Researcher: The target is a type II toxin-antitoxin system VapC family toxin from a Planctomycetota bacterium.

Target sequence: MNDLIVDSCVVVKLVLAEPDSEQTYQLFQSVRGAGGRLFVLDVALAEAANAVWKQHHRGLLDSSDAIRFLGYLLAAPVDIQASHHLMSAAFDIAVKYDRSVYDALFVALADDLQLTGVTADEPLWKAVNKDFPNIVLLRHWKP

Starting minibinder sequence: SKFEKLIAMIKMRALILQSKYGDDPEKLEEKLEEAKKEMDKEIDSEDFSDEEKEFLRNLFEDAFEDVKANQ

Predicted complex (target, then binder):
């Protein structure tokens, strides 16, 4: 099974052109081409939408482009996972590893589903990868 | 930049069309052709150099051939 979980920073790379956006497109194509699913937390979509809004707020993206990029974000080929049932496990992780609850929810989902979680957040990966080896960096991911 | 925005739009359109129509090769090809016409208009409406336009069209063709190959 080639199902993966991605966090908000990976999802953002689909709509905001960044140096590692090409690797993100390849990850999505590889997983989908193998018949796998890409899971994201419901809160990760809110975080990604806020990243698009921040570009607009900073004057880097006009309102029509911001709305268009939100549309692409919402059309991304991902399966939405609810975050609320993970909250107790995520809070324990957040406290233990000194990470935000949002980061910890991503880790908790990967642990709950026993799936690889892909992040572009190197500080998060460094904080948790010893105890959660299924959390991997985008730049290390190979199909 | 507007150039980088079009690169992202090309890639996202390819992913979306593959997801929605990947199981229907005739419909997928119809939608890819529609997207090509729309992208050509968007590329031509911008003040890009001939080299930049060629790059975007080649990127578009490559992305759409990859979508068709993954059916």
């Amino acid at each position: 099974m080639n199902d993966l979980i991605v966090d908000s920073c990976v999802v953002v790379k689909l709509v905001l052109a960044e140096p590692d956006s090409e690797q993100t497109y390849q990850l999505f194509q590889s997983v989908r081409g193998a018949g796998g699913r890409l899971f994201v937390l419901d809160v990760a979509l809110a975080e990604a939408a806020n990243a698009v809004w921040k570009q607009h707020h900073r004057g880097l993206l006009d309102s029509s482009d911001a709305i268009r990029f939100l549309g692409y974000l919402l059309a991304a080929p991902v399966d939405i996972q609810a975050s609320h049932h993970l909250m107790s496990a995520a809070f324990d992780i957040a406290v233990k590893y000194d990470r935000s609850v949002y980061d910890a929810l991503f880790v908790a989902l990967a642990d709950d589903l026993q799936l690889t979680g892909v992040t572009a957040d190197e500080p998060l990966w460094k904080a948790v990868n010893k105890d959660f080896p299924n959390i991997v960096l985008l730049r290390h991911w190979k199909p | 930049s507007k150039f980088e925005k079009l690169i992202a739009m090309i890639k996202m359109r390819a992913l979306i069309l593959q997801s929605k129509y990947g199981d229907d090769p005739e419909k997928l090809e119809e939608k890819l052709e529609e997207a090509k016409k729309e992208m050509d208009k968007e590329i031509d409406s911008e003040d890009f150099s001939d080299e930049e336009k060629e790059f975007l069209r080649n990127l578009f063709e490559d992305a759409f051939e990859d979508v068709k190959a993954n059916q």

Modeller: The structures here are computed rather than measured, so every effect on binding is a prediction.

Researcher: What does K5N do in the binder's first helix?

Modeller: It is predicted to strengthen binding. The starting design, with Lys5, has no reliable docked position, whereas the mutant settles with Asn5 against target Phe69. A short, neutral side chain may fit beside that ring more easily than a long, charged one, though there are no earlier contacts to compare. This mutant becomes the incumbent, the design to beat.

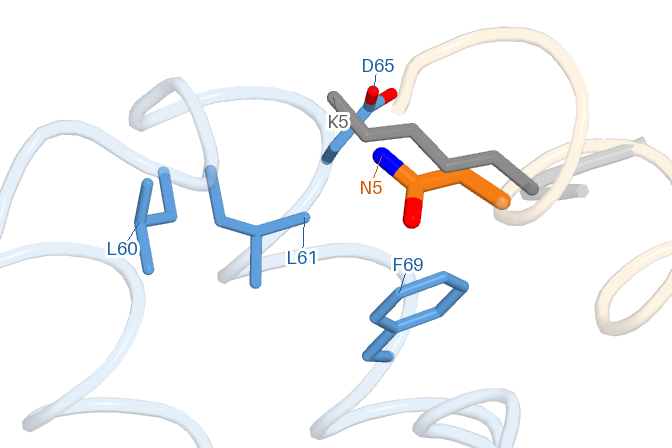
K5N near target Leu60, Leu61, Asp65 and Phe69, with the old side chain gray, the new one orange and target residues blue. Here and below, any dashes link polar atoms that lie close in one sampled model; a bond that most other predictions lack is treated as absent in the text.

Researcher: How does A8Q+V67I compare?

Modeller: Predicted binding is essentially unchanged, so the incumbent stays. In the first helix, Ala8 rests on target Val15 and Phe69. Gln8 keeps Phe69, trades Val15 for Leu16 and Ala17, and hydrogen bonds to the target's Leu14 backbone. Binder Leu15 gains contact with target Tyr25 as binder Met12 loses it, and position 67, in the third helix, makes no lasting contact either way. The gains and losses may simply cancel.

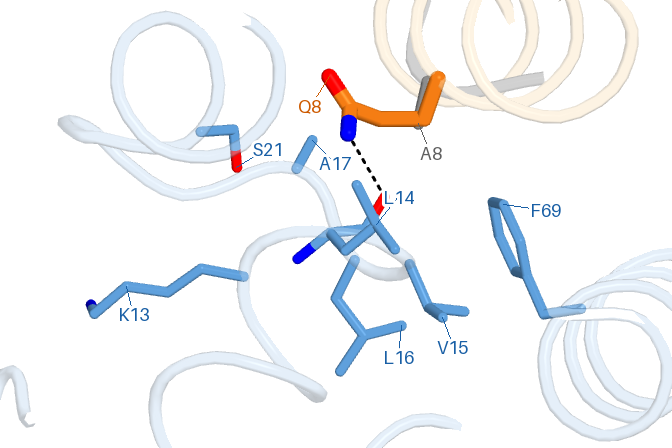
A8Q with target Lys13, Leu14, Val15, Leu16, Ala17, Ser21 and Phe69.

Researcher: What about K2R+M9F, both in the first helix?

Modeller: That is a better predicted binder and the new incumbent. Arg2 keeps the salt bridges Lys2 made to target Asp62 and Asp65, and Phe9 lies on the same target residues as Met9: Asp65, Arg68, Phe69 and Tyr72. A rigid ring plausibly suits this aromatic patch better than a flexible chain. Binder Arg13 also moves away from the like charge of target Arg68. Neither substitution can be credited alone.

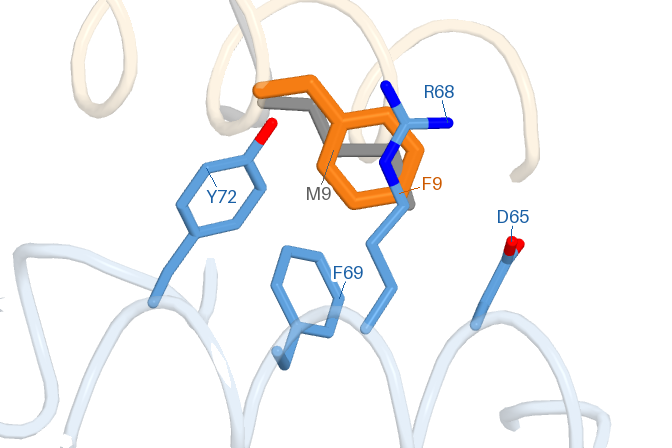
M9F with target Asp65, Arg68, Phe69 and Tyr72.

Researcher: And F9I+L15I, along the same helix?

Modeller: The mutant is predicted to bind more weakly, and both substitutions are dropped. Ile9 loses the contact Phe9 had with target Asp65. Leu15 sat on target Phe28 and Gln29, while Ile15 leaves Phe28 for Tyr25 and Pro77. Binder Ala8 slips off target Phe69, and binder Arg2 and Arg13 approach target Arg68. Isoleucine branches close to the backbone, which may seat the helix less well.

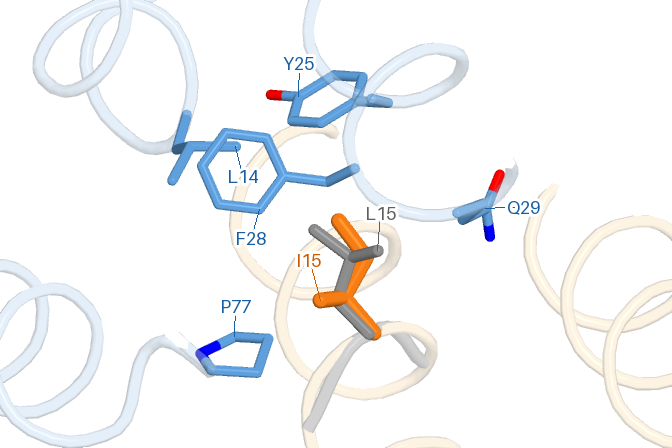
L15I with target Leu14, Tyr25, Phe28, Gln29 and Pro77.

Researcher: What happens with I16F+N70L?

Modeller: This is a far poorer predicted binder, so the incumbent stands. Ile16, in the first helix, fits against target Tyr72 and Ala75, and Asn70, in the third, only grazes target Gly33. The mutant no longer docks convincingly. Phenylalanine may be the wrong shape for the Ile16 site, but there are no new contacts to test that idea or to clear Leu70.

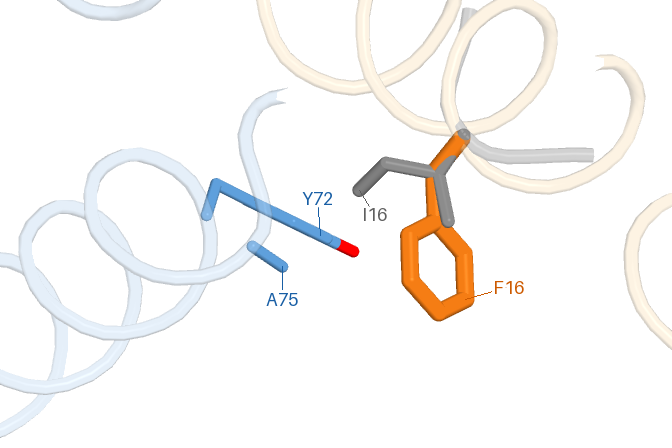
I16F with target Tyr72 and Ala75.

Researcher: How does K11H+S19G fare in the first helix?

Modeller: The pair is predicted to strengthen binding and is carried forward. His11 keeps the packing of Lys11 on target Tyr25 but gives up its salt bridge to Glu22. Ser19 hydrogen bonded to target Arg32 and rested on Pro77, and Gly19 only brushes them. Binder Arg13 gains target Tyr72 while nearing Arg68, and binder Met12 leaves target Ala76. A histidine ring may pair well with tyrosine, but these contacts, largely losses, do not explain the gain.

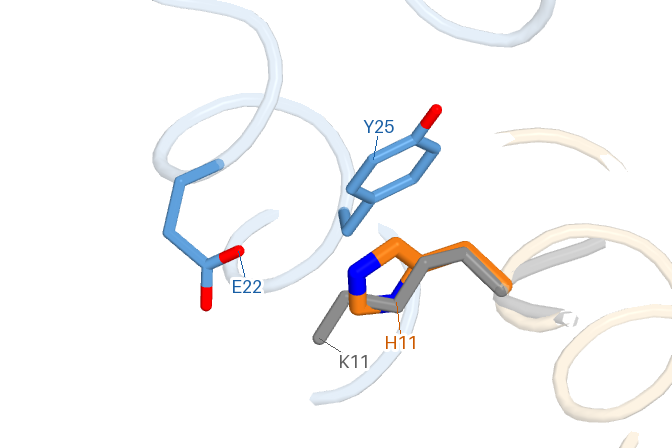
K11H with target Glu22 and Tyr25.

Researcher: What comes of M12L+E42F?

Modeller: It is predicted to bind much more weakly and is discarded. In the incumbent, Met12 of the first helix lies against target Leu14 and Tyr72, and Glu42 of the second forms a salt bridge with target Arg68. No dependable complex emerges for the mutant. Replacing a flexible methionine with branched leucine could spoil the fit, and phenylalanine cannot balance the arginine's charge. Either might be responsible.

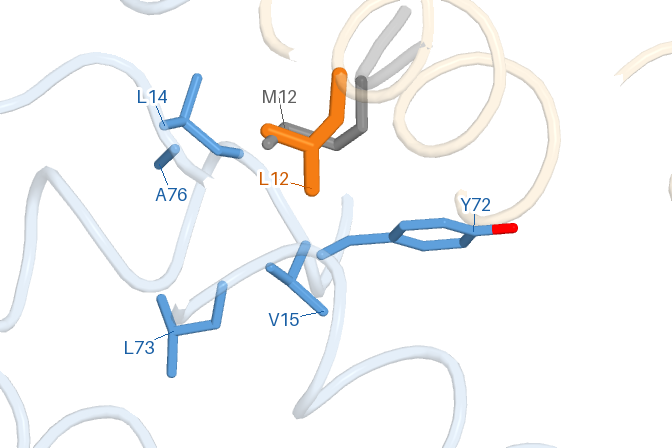
M12L with target Leu14, Val15, Tyr72, Leu73 and Ala76.

Researcher: And E4A+E42L?

Modeller: Predicted binding weakens sharply, and the incumbent is kept. Binder Glu4, early in the first helix, touches Ala17 in a target loop, and binder Glu42 pairs with target Arg68. With both acids gone, the binder's placement becomes uncertain. This mutant and the previous one both remove the Glu42 salt bridge, which suggests it matters, although neither changes it alone.

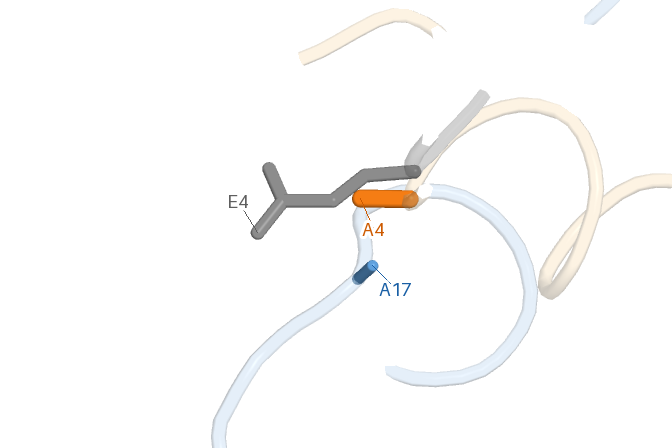
E4A with target Ala17.

Researcher: What is the effect of R13D+F48L?

Modeller: The mutant is predicted to bind more tightly and takes over as incumbent. Arg13, in the first helix, leaned on target Tyr72 but brought a positive charge close to target Arg68. Asp13 removes that repulsion, keeps the packing and adds a hydrogen bond to Tyr72. Binder His11 also gains a hydrogen bond to target Glu22. Loop position 48 has no consistent target contact before or after, so Asp13 is the likelier cause, though it is not isolated.

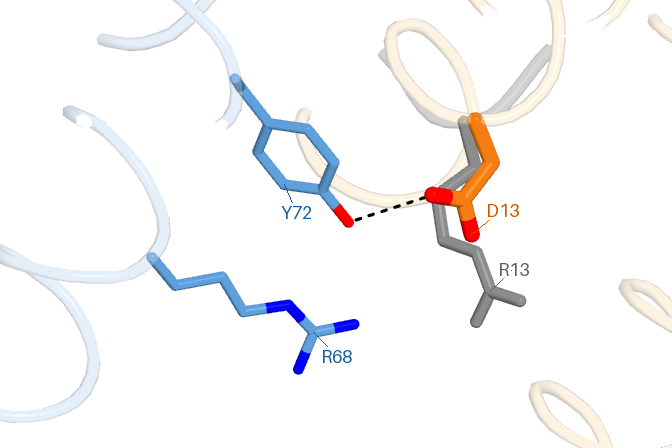
R13D with target Arg68 and Tyr72.

Researcher: Where does H11L+I16L land?

Modeller: It is a much poorer predicted binder and is not kept. Leu11 still meets target Tyr25 but cannot make the His11 hydrogen bond to Glu22. Leu16 touches target Tyr72 and Ala75, just as Ile16 did. Binder Met12 loses target Ala76, and the backbone of binder Asp66 loses a hydrogen bond to target Gln29. Polarity at 11 or exact shape at 16 may matter, but the contacts only partly account for so large a drop.

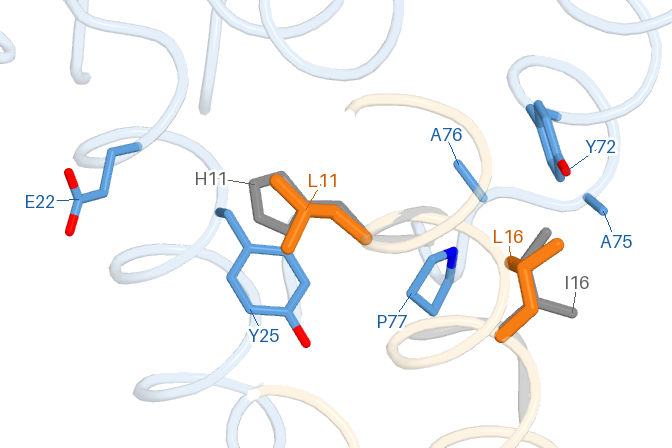
I16L and H11L with target Glu22, Tyr25, Tyr72, Ala75, Ala76 and Pro77.

Researcher: What does A8R do by itself?

Modeller: It is predicted to weaken binding, so Ala8 stays. Arg8 retains alanine's contacts with target Val15 and Phe69, adds Leu16, Ala17 and Ser21, and hydrogen bonds to the target's Leu14 backbone. However, binder His11, Met12 and Asp66 lose their links to target Glu22, Ala76 and Gln29, respectively. The long side chain seems to win local contacts by shifting the rest of the interface.

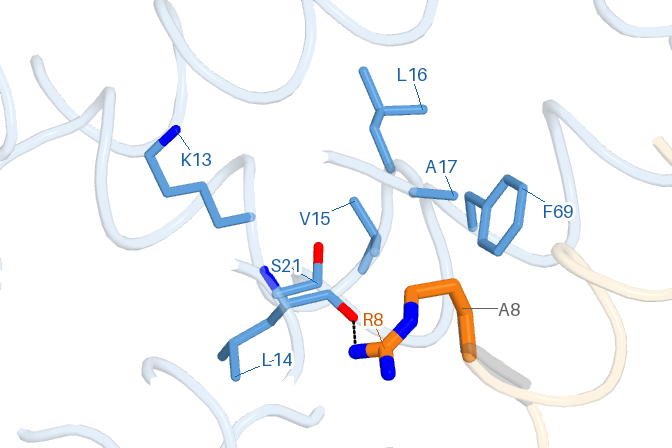
A8R with target Lys13, Leu14, Val15, Leu16, Ala17, Ser21 and Phe69.

Researcher: How about A63V+V67I, in the third helix?

Modeller: This gives a better predicted binder, which replaces the incumbent. Val67 only skimmed target Gln29, and the larger Ile67 rests against it. Position 63 trades a faint contact with target Tyr25 for one with Gln29. Closer packing there may outweigh the losses, which include the hydrogen bond from binder His11 to target Glu22. V67I brought no net gain earlier alongside A8Q, so its value may depend on context.

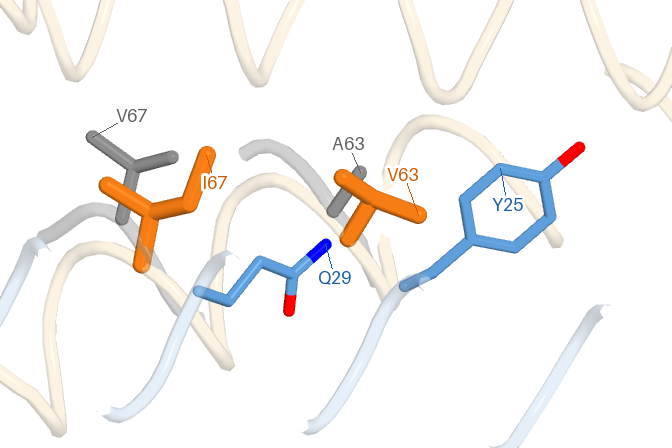
V67I and A63V with target Tyr25 and Gln29.

Researcher: What do you see for A8D+D13E?

Modeller: Together they are predicted to weaken binding, leaving the incumbent in place. Asp8 keeps target Phe69 and hydrogen bonds to Tyr25 and the Ala17 backbone, but loses alanine's contact with Val15. Glu13 preserves the interactions of Asp13 with target Tyr72 and adds a salt bridge to Arg68. Binder Glu4 loses target Ala17. The cost of placing a charge at position 8, beside nonpolar side chains, may exceed what the new bonds return.

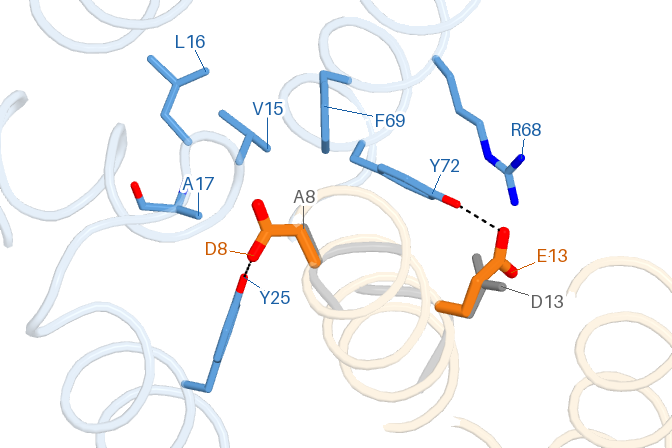
A8D and D13E with target Val15, Leu16, Ala17, Tyr25, Arg68, Phe69 and Tyr72.

Researcher: And F64A+N70Q, in the third helix?

Modeller: The mutant is predicted to bind more tightly and becomes the incumbent. Asn70 merely brushed target Gln29, Ser30, Gly33 and Ala34, whereas Gln70, one carbon longer, settles on Gln29. That reach may help. Neither Phe64 nor Ala64 holds a contact with the target, so any contribution from that substitution is probably indirect.

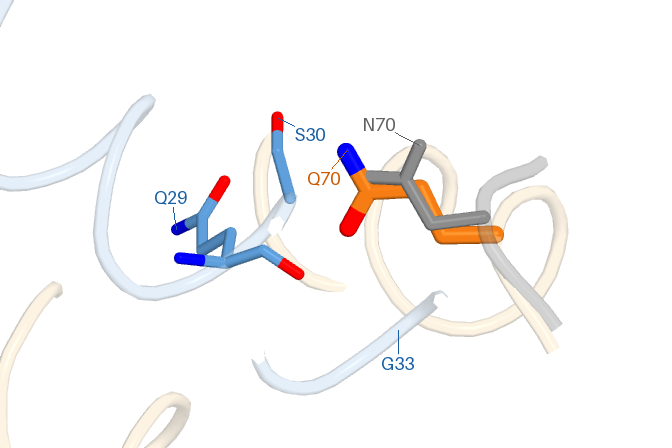
N70Q with target Gln29, Ser30 and Gly33.

Researcher: What does F9L+Q18N give?

Modeller: It gives a far poorer predicted binder, and neither substitution is retained. Leu9 touches target Arg68, Phe69 and Tyr72, as Phe9 does, but offers no flat ring. Gln18, further along the first helix, hydrogen bonds to the target's Gln29 backbone and lies against Arg32. The shorter Asn18 still bonds to Gln29 but loses Arg32. Binder Glu4, Ala8 and Gln70 also lose their contacts with target Ala17, Phe69 and Gln29, respectively, suggesting a widespread loosening.

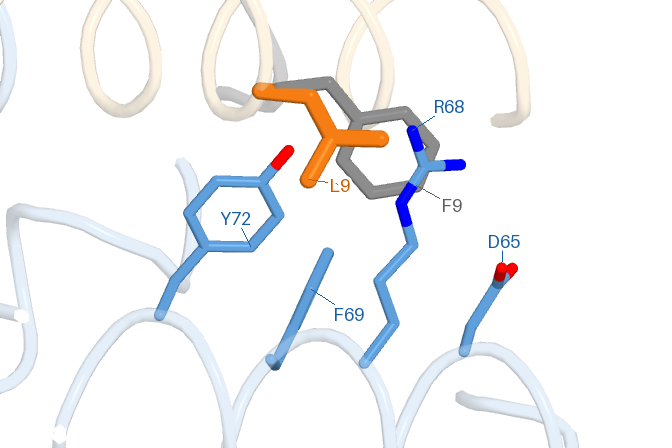
F9L with target Asp65, Arg68, Phe69 and Tyr72.

Researcher: What about N5K+M12F?

Modeller: Binding is predicted to weaken greatly, so the incumbent remains. Asn5 hydrogen bonds to target Asp65 and packs against Phe69. Lys5 makes a salt bridge to Asp65 and touches Leu61, but leaves Phe69. Phe12 keeps the contacts of Met12 with target Leu14 and Tyr72 while exchanging Ala76 for Val15. Binder Glu4 and Ala8 come away from target Ala17 and Val15. Restoring lysine undoes a change that helped alone, and the bulky ring may add to the harm.

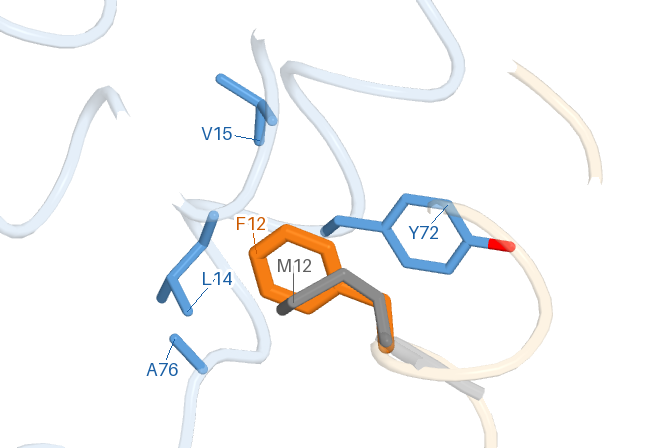
M12F with target Leu14, Val15, Tyr72 and Ala76.

Researcher: Which design is best overall?

Modeller: The incumbent, carrying K2R+K5N+M9F+K11H+R13D+S19G+F48L+A63V+F64A+V67I+N70Q. It is a far better predicted binder than the starting design, and its interface is modelled with confidence.

Final sequence: SRFENLIAFIHMDALILQGKYGDDPEKLEEKLEEAKKEMDKEIDSEDLSDEEKEFLRNLFEDVAEDIKAQQ

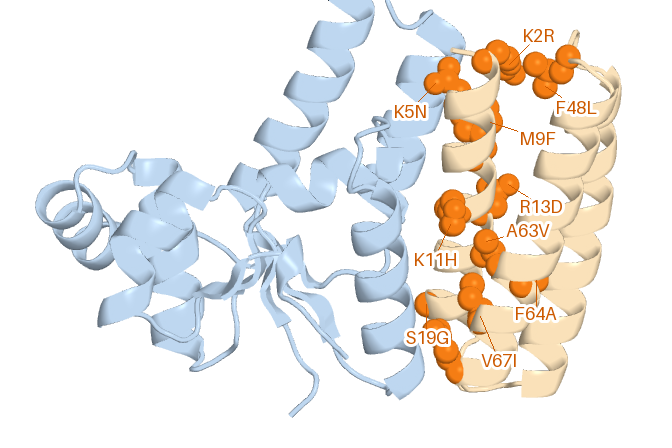
The whole final complex, with the target pale blue, the binder pale orange and side chains that differ from the start as orange spheres.

Researcher: What does this target want from a binder?

Modeller: The predictions favor a first helix fitted closely to the target's nonpolar and aromatic surface. That means short, neutral Asn5 by target Asp65 and Phe69, small Ala8 on Val15 and Phe69, and aromatic Phe9 against Arg68, Phe69 and Tyr72. Further along, they favor His11 on target Tyr25, flexible Met12 among Leu14, Tyr72 and Ala76, Leu15 on Phe28, and Ile16 on Tyr72 and Ala75.

Around that core, they favor binder Arg2 opposite target Asp65, Asp13 bonded to target Tyr72, and Glu42 paired with target Arg68. Binder Gln18, Ile67 and Gln70 have the reach to gather around target Gln29.

They argue against lysine at binder position 5, a charge at 8, arginine at 13, aliphatic replacements for Phe9, reshaping positions 12 or 16, and a hydrophobic residue at 42. Most of these preferences are inferred from paired substitutions, so they are tentative. An extra hydrogen bond or salt bridge does not ensure tighter predicted binding, especially when packing elsewhere is lost.